# Designing a minibinder against a bacterial lipoprotein domain, one round at a time

An arginine in a loop is the most distinctive feature of this site: a full positive charge among mostly small or greasy residues. The target is an ABC-type transport auxiliary lipoprotein component domain-containing protein from Hyphomicrobiales, and the binder is a 69-residue minibinder. Both the structures and the rankings described here come from computer predictions, and nothing has been tested in an assay.

Target sequence: MVSLFALAVAACGGSPSATFDLSPASGATGRAGRGQLAVSEPVAISPFDSERIVVRAGAGADQVAYLKGAQWTDRLPRLLQSRLVQTFENGRLLRAVGRSGDKIAADYSLTSEIRHFEIDVATSTAVVEISAKLVSEQTGRIRAARIFRAQVPGSAADGAQASVALDAALSQVMREIVRWASAAM

Starting binder: SAAEEAEAERKTRLLVALDDQGLLEFPDYSSGGDDDLDPAARRASMTKAEFAAYRREQFRKEAEEERRQ

Predicted structure:
């Protein structure tokens, strides 16, 4: 009597994670600002305070998921802080920009909050929305405040498509922030 | 309204389709606002993977109820 062993090859749980970067933008143009700027790490709550790529179906908060098998190179707020500093540097509208806590004598602080950073599958768009405030370091008063939003066609089909679209939307937002902050300084 | 319900159902089906393809992972953190059960106590008794699976199941149950309406 011959026993036939059915060898079930089960794929190990969890595909290898793909890690994606976000790029600094260039080409911000406009009026040069005066003084030194410190860029703070953006404030975020979950789901955006993580390395995860967020997927949502519309503006509601009750149906949030992450893209499986994909992540950013760092926590999103920390990554965005770095890329925003670099975008200011690339634009050359300010003579001095650094991070909050770098022991520079800043005239202004740029504080921000990540309001949206997701693929919206209901519209097939990458949505980036960041609120920003320019705060006088001498008085603690808000000099200027504005919400920046960009949408770019984007798919949640895989991490590569999602990251490219979010990167493009982020680049638009960062150029606008740099132009706006420099002009308000 | 019927239009709002139809739109909500469409959005749910889009996420269900992605979940069916194995493309989604659900958050492993407490919602803070869920009062059906004590989420903090539930999370304390689960691994991260167990809590994520629990949240995926809740999403699927809600999606099923919406489809029956």
């Amino acid at each position: 009597m011959v026993s036939l062993f059915a060898l079930a090859v089960a794929a190990c749980g969890g595909s290898p994670s793909a890690t994606f970067d976000l790029s600094p933008a260039s080409g911000a143009t406009g009026r040069a600002g005066r003084g030194q700027l410190a860029v703070s790490e953006p404030v975020a709550i979950s789901p955006f305070d993580s390395e995860r790529i967020v997927v949502r179906a519309g503006a509601g908060a009750d149906q949030v998921a992450y893209l499986k098998g994909a992540q950013w190179t760092d926590r999103l707020p920390r990554l965005l802080q770095s890329r925003l500093v670099q975008t200011f540097e690339n634009g050359r509208l300010l003579r001095a920009v650094g991070r909050s806590g770098d022991k520079i004598a800043a005239d202004y602080s740029l504080t921000s909050e990540i309001r949206h950073f997701e693929i919206d599958v209901a519209t097939s768009t990458a949505v980036v929305e960041i609120s920003a405030k320019l705060v006088s370091e001498q008085t603690g008063r808000i000099r200027a405040a504005r919400i920046f939003r960009a949408q770019v066609p984007g798919s949640a089909a895989d991490g590569a498509q999602a990251s490219v679209a979010l990167d493009a939307a982020l680049s638009q937002v960062m150029r606008e922030i740099v132009r706006w902050a420099s002009a308000a300084m | 309204s019927a239009a709002e319900e139809a739109e909500a159902e469409r959005k749910t089906r889009l996420l269900v389709a992605l979940d069916d393809q194995g493309l989604l992972e659900f958050p492993d953190y407490s919602s803070g606002g869920d009062d059906d059960l004590d989420p903090a106590a539930r999370r304390a008794s689960m691994t991260k993977a167990e809590f994520a699976a629990y949240r995926r199941e809740q999403f699927r149950k809600e999606a099923e109820e919406e489809r029956r309406q």

The arginine is Arg52 of the target. In the starting model, the binder's Glu25 forms a salt bridge with it. Glu25 sits in a loop that runs beside a target strand, where its backbone pairs with the backbone of Tyr66, and Leu23 does the same with Lys68. Nearby, Leu24 and Phe26 rest on Ala65, Pro27 on Tyr66 and Tyr29 on Ser46. The binder's first helix covers a second, greasier patch: Lys11, Leu14, Leu15 and Leu18 lie against some combination of Ala57, Gly58, Gln63, Val121 and Ala122. Each round below changes the incumbent, the best design so far, and is judged against it.

Round 1. The mutation is S30P, in the loop just after Tyr29. It ranks better than the starting design and becomes the incumbent. Neither Ser30 nor Pro30 has a lasting contact with the target, and Phe26 even loses its contact with Ala65. The contacts therefore don't explain the gain. Proline restricts a backbone, so a stiffer loop is one possible reason.

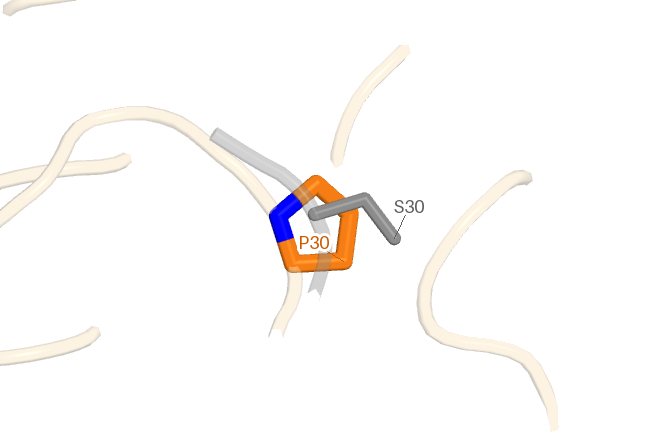
S30P in close-up, with the old side chain in gray and the new one in orange; no target residue, which would be blue, is close enough to be drawn. The close-ups each come from a single predicted structure, whose polar contacts are dashed; a bond that most other predictions lack is treated as absent in the text.

Round 2. Three mutations arrive together: L14K in the first helix, and E25H and Y29F in the loop. The combination ranks far lower, and the incumbent stays. Before the change, Leu14 lies on Val121 and Ala122, Glu25 holds Arg52 and also touches Lys68, and Tyr29 meets Ser46. Afterward the model settles on no reliable placement, so the new contacts can't be read. Lysine's charge probably suits the greasy Val121 and Ala122 poorly, but the three effects can't be separated.

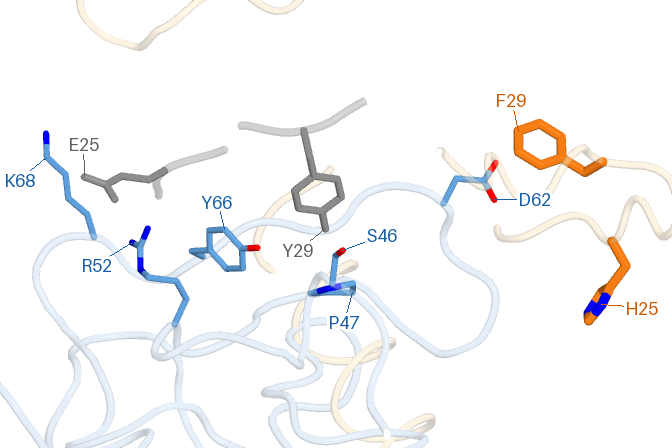
Y29F and E25H, laid onto the earlier design's pose, near Ser46, Pro47, Arg52, Asp62, Tyr66 and Lys68 of the target.

Round 3. S31A changes the next loop residue along from Pro30. It ranks about level with the incumbent, which is kept. Serine and alanine are both small, and neither has a steady contact with the target here. That fits a position with little direct say in the interface.

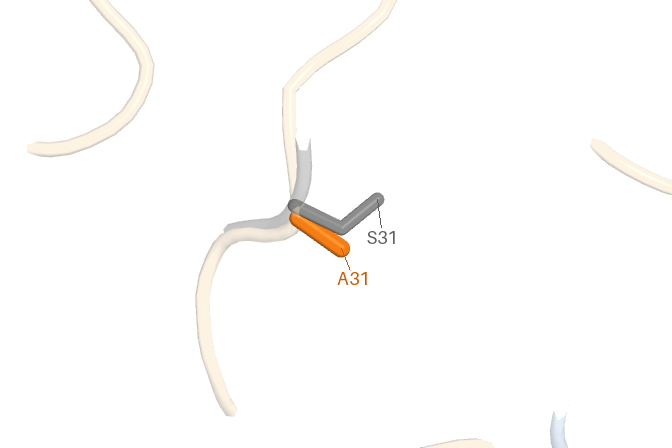
S31A in close-up; no target residue is close enough to be drawn.

Round 4. L14M, E25K and Y29F are made together, at the same three positions as in round 2. This version is a far poorer predicted binder, and the incumbent remains. The contacts at stake are again those of Leu14 with Val121 and Ala122, Glu25 with Arg52, Tyr66 and Lys68, and Tyr29 with Ser46. No trustworthy pose replaces them. Lys25 would bring a positive charge toward the positive Arg52, a likely source of repulsion, although the round doesn't isolate it.

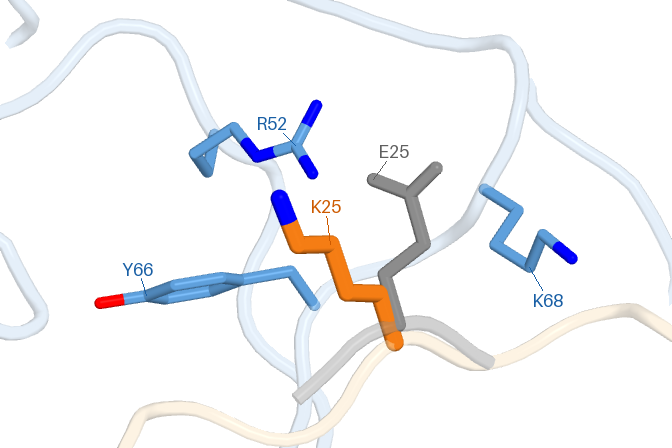
E25K in close-up, with Arg52, Tyr66 and Lys68 of the target.

Round 5. A17G is a single mutation in the first helix, beside Leu18. It ranks far worse, so the incumbent is unchanged. Residue 17 has no steady contact with the target in either version, but its neighbors shift: Leu15 leaves Arg56, Glu25 leaves Lys68 and Tyr29 leaves Ser46, while Phe26 regains Ala65. Glycine tends to loosen helices, which may contribute to the drop.

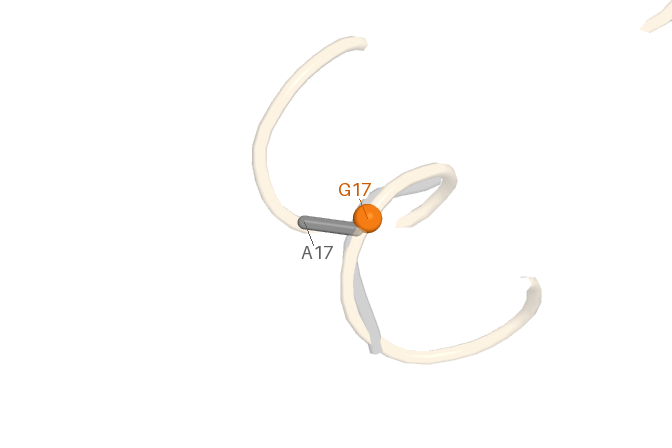
A17G in close-up; no target residue is close enough to be drawn.

Round 6. A17G returns, now with A8V in the same helix and R55L in the third helix. The trio is computed to be favorable, ranking above the incumbent and replacing it. Arg55 had no steady contact, whereas Leu55 lies against Asp62. Elsewhere, the Arg10 side chain hydrogen-bonds to the backbone of Ala122, Phe26 meets Ala65 and Tyr29 reaches Pro47. In exchange, Lys11 leaves Ala57, Leu14 leaves Ala122 and Leu15 leaves Arg56. Whatever Gly17 costs by itself, this combination appears to offset it, but which partner helps is unknown.

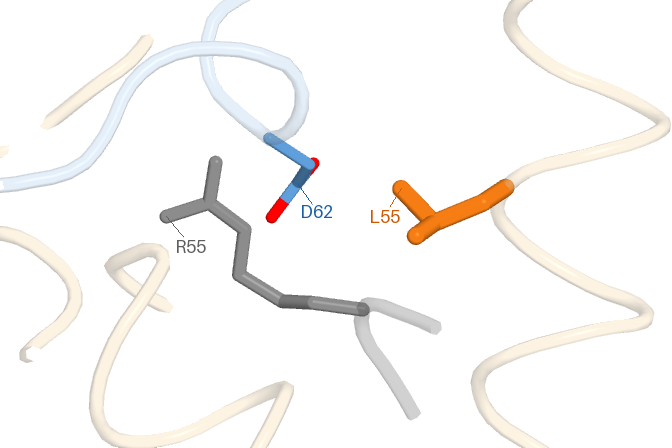
R55L, with the old binder laid onto the new pose, beside the target's Asp62.

Round 7. K11R and L15M in the first helix are joined by E25Q in the loop. Together they rank far lower, and the incumbent holds. Arg11 keeps the contact with Ala122, but Met15 keeps only Ala57 and loses Gln63. Gln25 retains its backbone pairing with Tyr66 and swaps the salt bridge to Arg52 for a hydrogen bond. Farther off, Glu62 gains Ala59, while Tyr29 loses Pro47, Pro39 loses Ala61 and Arg42 loses Asp62. A neutral glutamine can't match the charge of Arg52, which may be part of the cost.

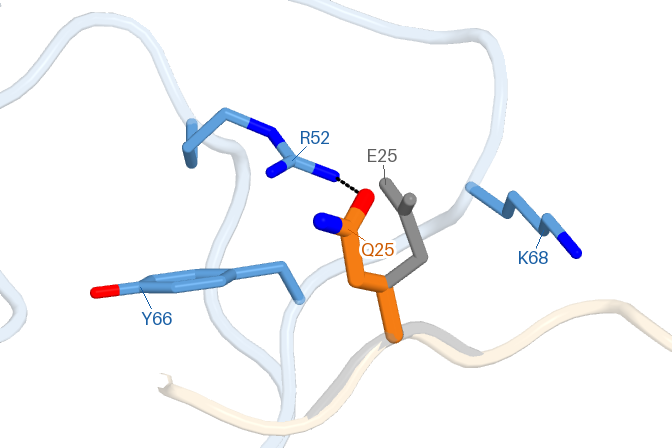
E25Q in close-up, with Arg52, Tyr66 and Lys68 of the target.

Round 8. L18R stands alone, on the first helix. It is computed to be strongly unfavorable, and the incumbent is retained. Leu18 rests on Val121, a greasy side chain. With arginine there, the model no longer commits to a binding pose. The likely reason is a charged group placed where the target offers a hydrophobic surface.

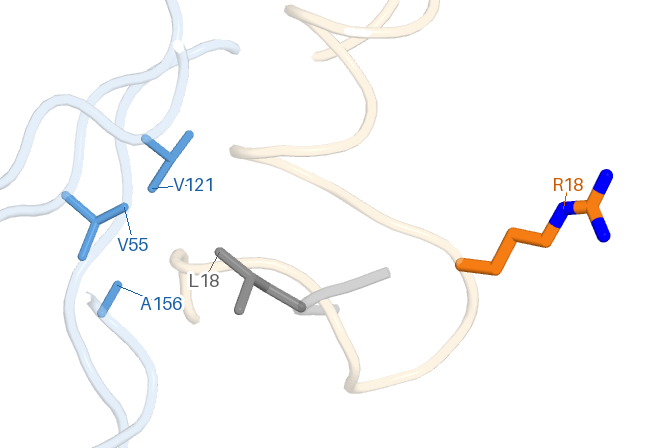
L18R, laid onto the earlier design's pose, near Val55, Val121 and Ala156 of the target.

Round 9. E25F tests the loop glutamate without any other change. It ranks far worse than the incumbent, which carries on. Glu25 supplies both the salt bridge to Arg52 and a backbone pairing with Tyr66, and no dependable pose shows either surviving. Phenylalanine is large and uncharged, so it can't answer the arginine's charge. This time the drop belongs to position 25 alone.

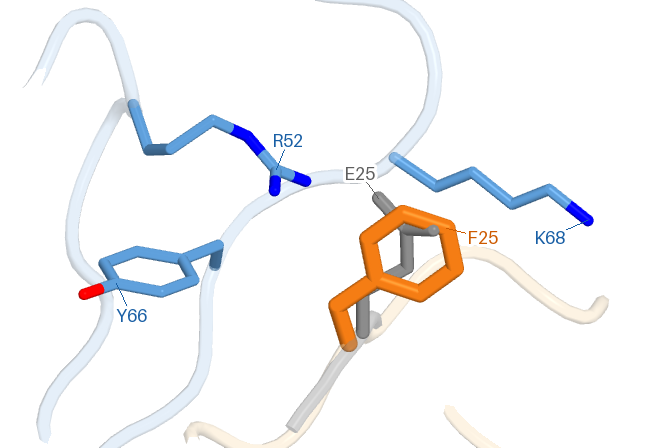
E25F in close-up, with Arg52, Tyr66 and Lys68 of the target.

Round 10. K11R in the first helix is combined with P39A and S45G in the second. The result is a far poorer predicted binder, and the incumbent stays put. Lys11 had touched Ala122 and Pro39 had touched Ala61, while Ser45 had no steady contact. The new placement is too uncertain to interpret. Gly45 may loosen the second helix, but nothing here separates it from the other two changes.

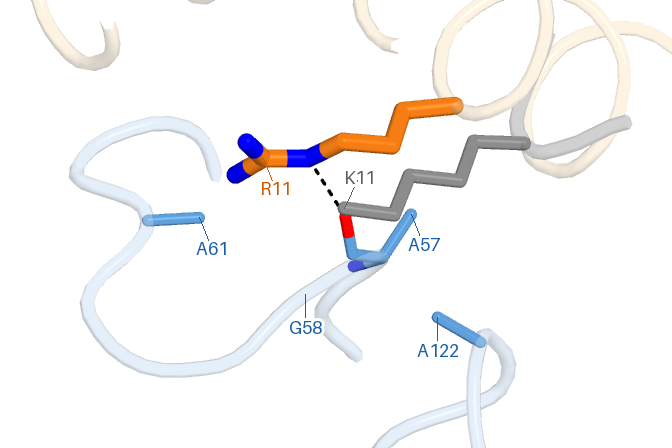
K11R in close-up, with Ala57, Gly58, Ala61 and Ala122 of the target.

Round 11. The mutations are E4D and L15F in the first helix and A49E in the third. This set ranks higher than the incumbent and takes its place. Residues 4 and 49 have no steady target contact before or after. Leu15 touched Ala57 and Gln63; Phe15 keeps both and adds Val64 and Ala65. The larger aromatic ring plausibly covers more of the greasy surface, though the other two changes may also matter.

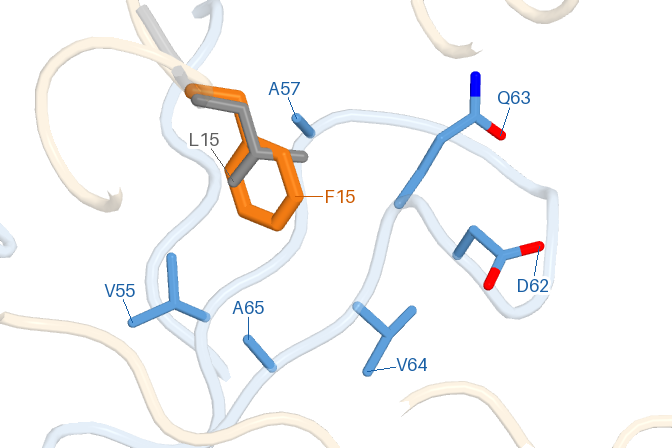
L15F in close-up, with Val55, Ala57, Asp62, Gln63, Val64 and Ala65 of the target.

Round 12. P27Y is a lone change in the loop. It ranks far lower, and the incumbent is kept. Pro27 touches only Tyr66, whereas Tyr27 meets Ser46, Pro47, Val64 and Tyr66, hydrogen-bonds to Ser46 and pairs its backbone with Val64. Around it, Phe15 trades Val64 and Ala65 for Val121, Leu18 gains Ala156, Glu25 gains Lys68 and Tyr29 loses Ser46. More contacts at one position don't mean a better prediction; the bulky newcomer may be crowding its neighbors.

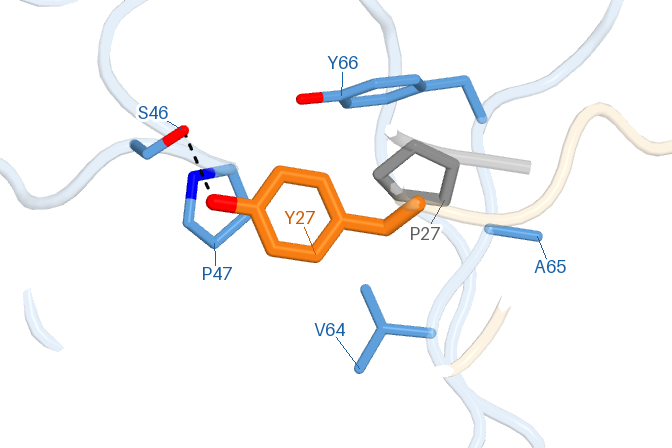
P27Y in close-up, with Ser46, Pro47, Val64, Ala65 and Tyr66 of the target.

Round 13. F15D in the helix comes with L23F and L24E in the loop. The trio ranks far worse, leaving the incumbent in place. Phe15 had covered Ala57, Gln63, Val64 and Ala65, Leu23 had paired its backbone with Lys68, and Leu24 had rested on Ala65. None of this can be traced in a reliable new pose. Two acids replace greasy side chains at a largely greasy surface, a probable but unisolated penalty.

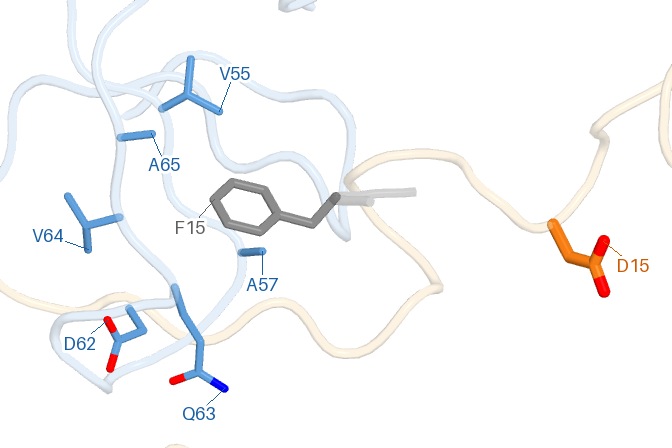
F15D, laid onto the earlier design's pose, near Val55, Ala57, Asp62, Gln63, Val64 and Ala65 of the target.

Round 14. F15T, L23K and E25D are tried together. They are computed to be far less favorable than the incumbent, which survives. Asp25 keeps the negative charge but is shorter than glutamate, and Thr15 is much smaller than the phenylalanine that spanned Ala57 to Ala65. The pose is unresolved, so the fate of the Arg52 salt bridge and of Leu23's pairing with Lys68 is unclear. The lost greasy surface at position 15 is one plausible reason.

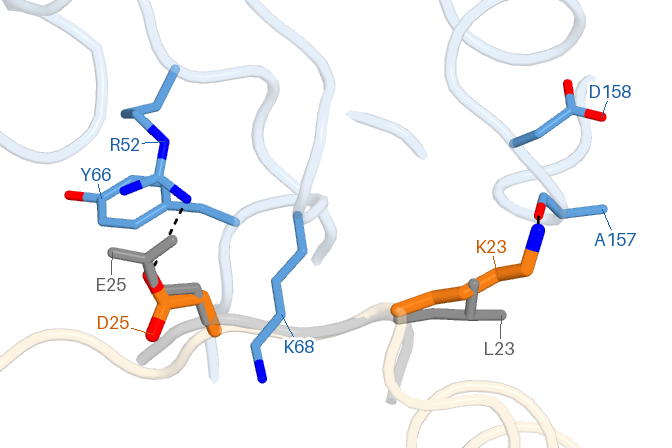
E25D and L23K in close-up, with Arg52, Tyr66, Lys68, Ala157 and Asp158 of the target.

Round 15. L18M, L23Y and E25K form the next set. It ranks far below the incumbent, which goes forward unchanged. Leu18 had rested on Val121, Leu23 had paired with Lys68 through its backbone, and Glu25 had held Arg52 and Tyr66. The model offers no firm replacement for these contacts. As in round 4, Lys25 would set like charges against each other, though the other changes may share the blame.

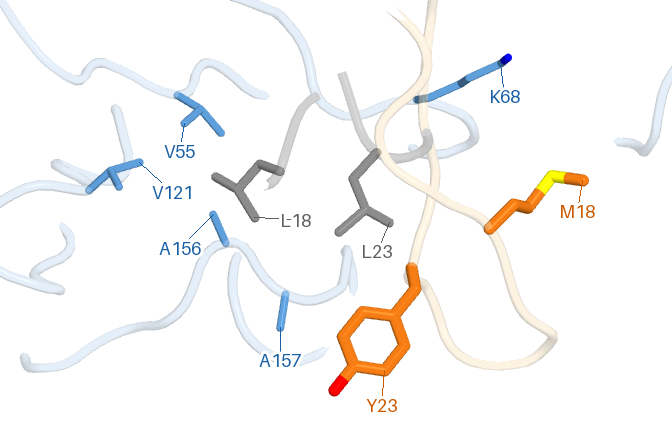
L23Y and L18M, laid onto the earlier design's pose, near Val55, Lys68, Val121, Ala156 and Ala157 of the target.

Round 16. P27W puts a different aromatic residue at position 27, again by itself. It is a far poorer predicted binder, and the incumbent stands. Trp27 touches Pro47, Val64 and Tyr66, more than proline does. Meanwhile Phe15 exchanges Val64 and Ala65 for Arg56 and Val121, Leu14 gains Ala122 and Tyr29 loses Ser46. As with tyrosine, crowding by a large side chain would fit the result.

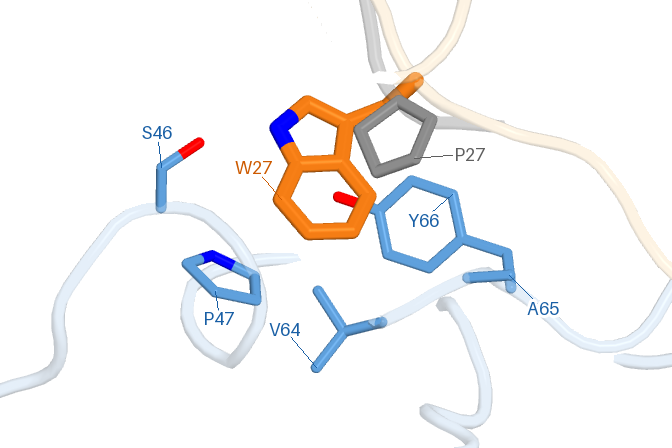
P27W in close-up, with Ser46, Pro47, Val64, Ala65 and Tyr66 of the target.

Round 17. L24W changes one loop residue, next to Glu25. It ranks far lower, and the incumbent is not replaced. Leu24 sits on the small Ala65. Tryptophan is also greasy but much larger, and the model finds no convincing placement for it. Size, rather than polarity, is the likelier problem.

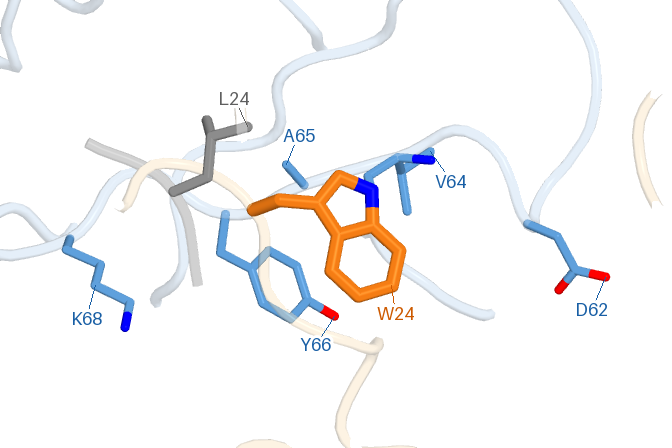
L24W in close-up, with Asp62, Val64, Ala65, Tyr66 and Lys68 of the target.

The best design overall is therefore the one from round 11, carrying S30P, A8V, A17G, R55L, E4D, L15F and A49E. It ranks far better than the starting design, and its predicted interface is confident.

Final binder: SAADEAEVERKTRLFVGLDDQGLLEFPDYPSGGDDDLDPAARRASMTKEEFAAYLREQFRKEAEEERRQ

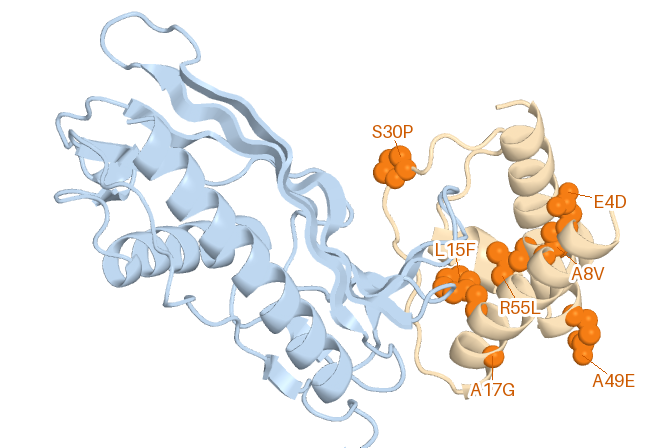
The whole final complex, with the target in pale blue, the binder in pale orange and the side chains that differ from the start as orange spheres.

What does this target want from a binder? The predictions favor an acid opposite Arg52. Glu25 fills that role while its backbone pairs with Tyr66; phenylalanine fails there alone, and every other substitute, including aspartate, appears only in losing combinations. Leu23 adds backbone pairing with Lys68, and all its replacements also sit in losing sets.

The first helix should present greasy side chains to Val121 and the surface from Ala57 to Ala65. Leu18 is the clearest case, since arginine alone is heavily penalized. Phe15 looks well suited, though it arrived with two other mutations, and Leu14 has been replaced only in losing combinations. At the loop, the predictions favor a mid-sized leucine at 24 and a compact proline at 27, where both large aromatics rank far worse despite touching more of the target.

The second and third helices complete the interface: Arg42 forms a salt bridge with Asp62, Tyr54 hydrogen-bonds to the same residue, Phe59 covers Ala57 and Gln63, and Glu62 hydrogen-bonds around Ala59, Gly60 and Gln63. These four were never mutated, so their importance is inferred from contacts alone.

The things to avoid are charge against Val121, loss of the acid facing Arg52, and oversized side chains at 24 and 27. Positions away from the interface matter too: S30P helps without touching the target, while A17G hurts alone yet belongs to a winning set.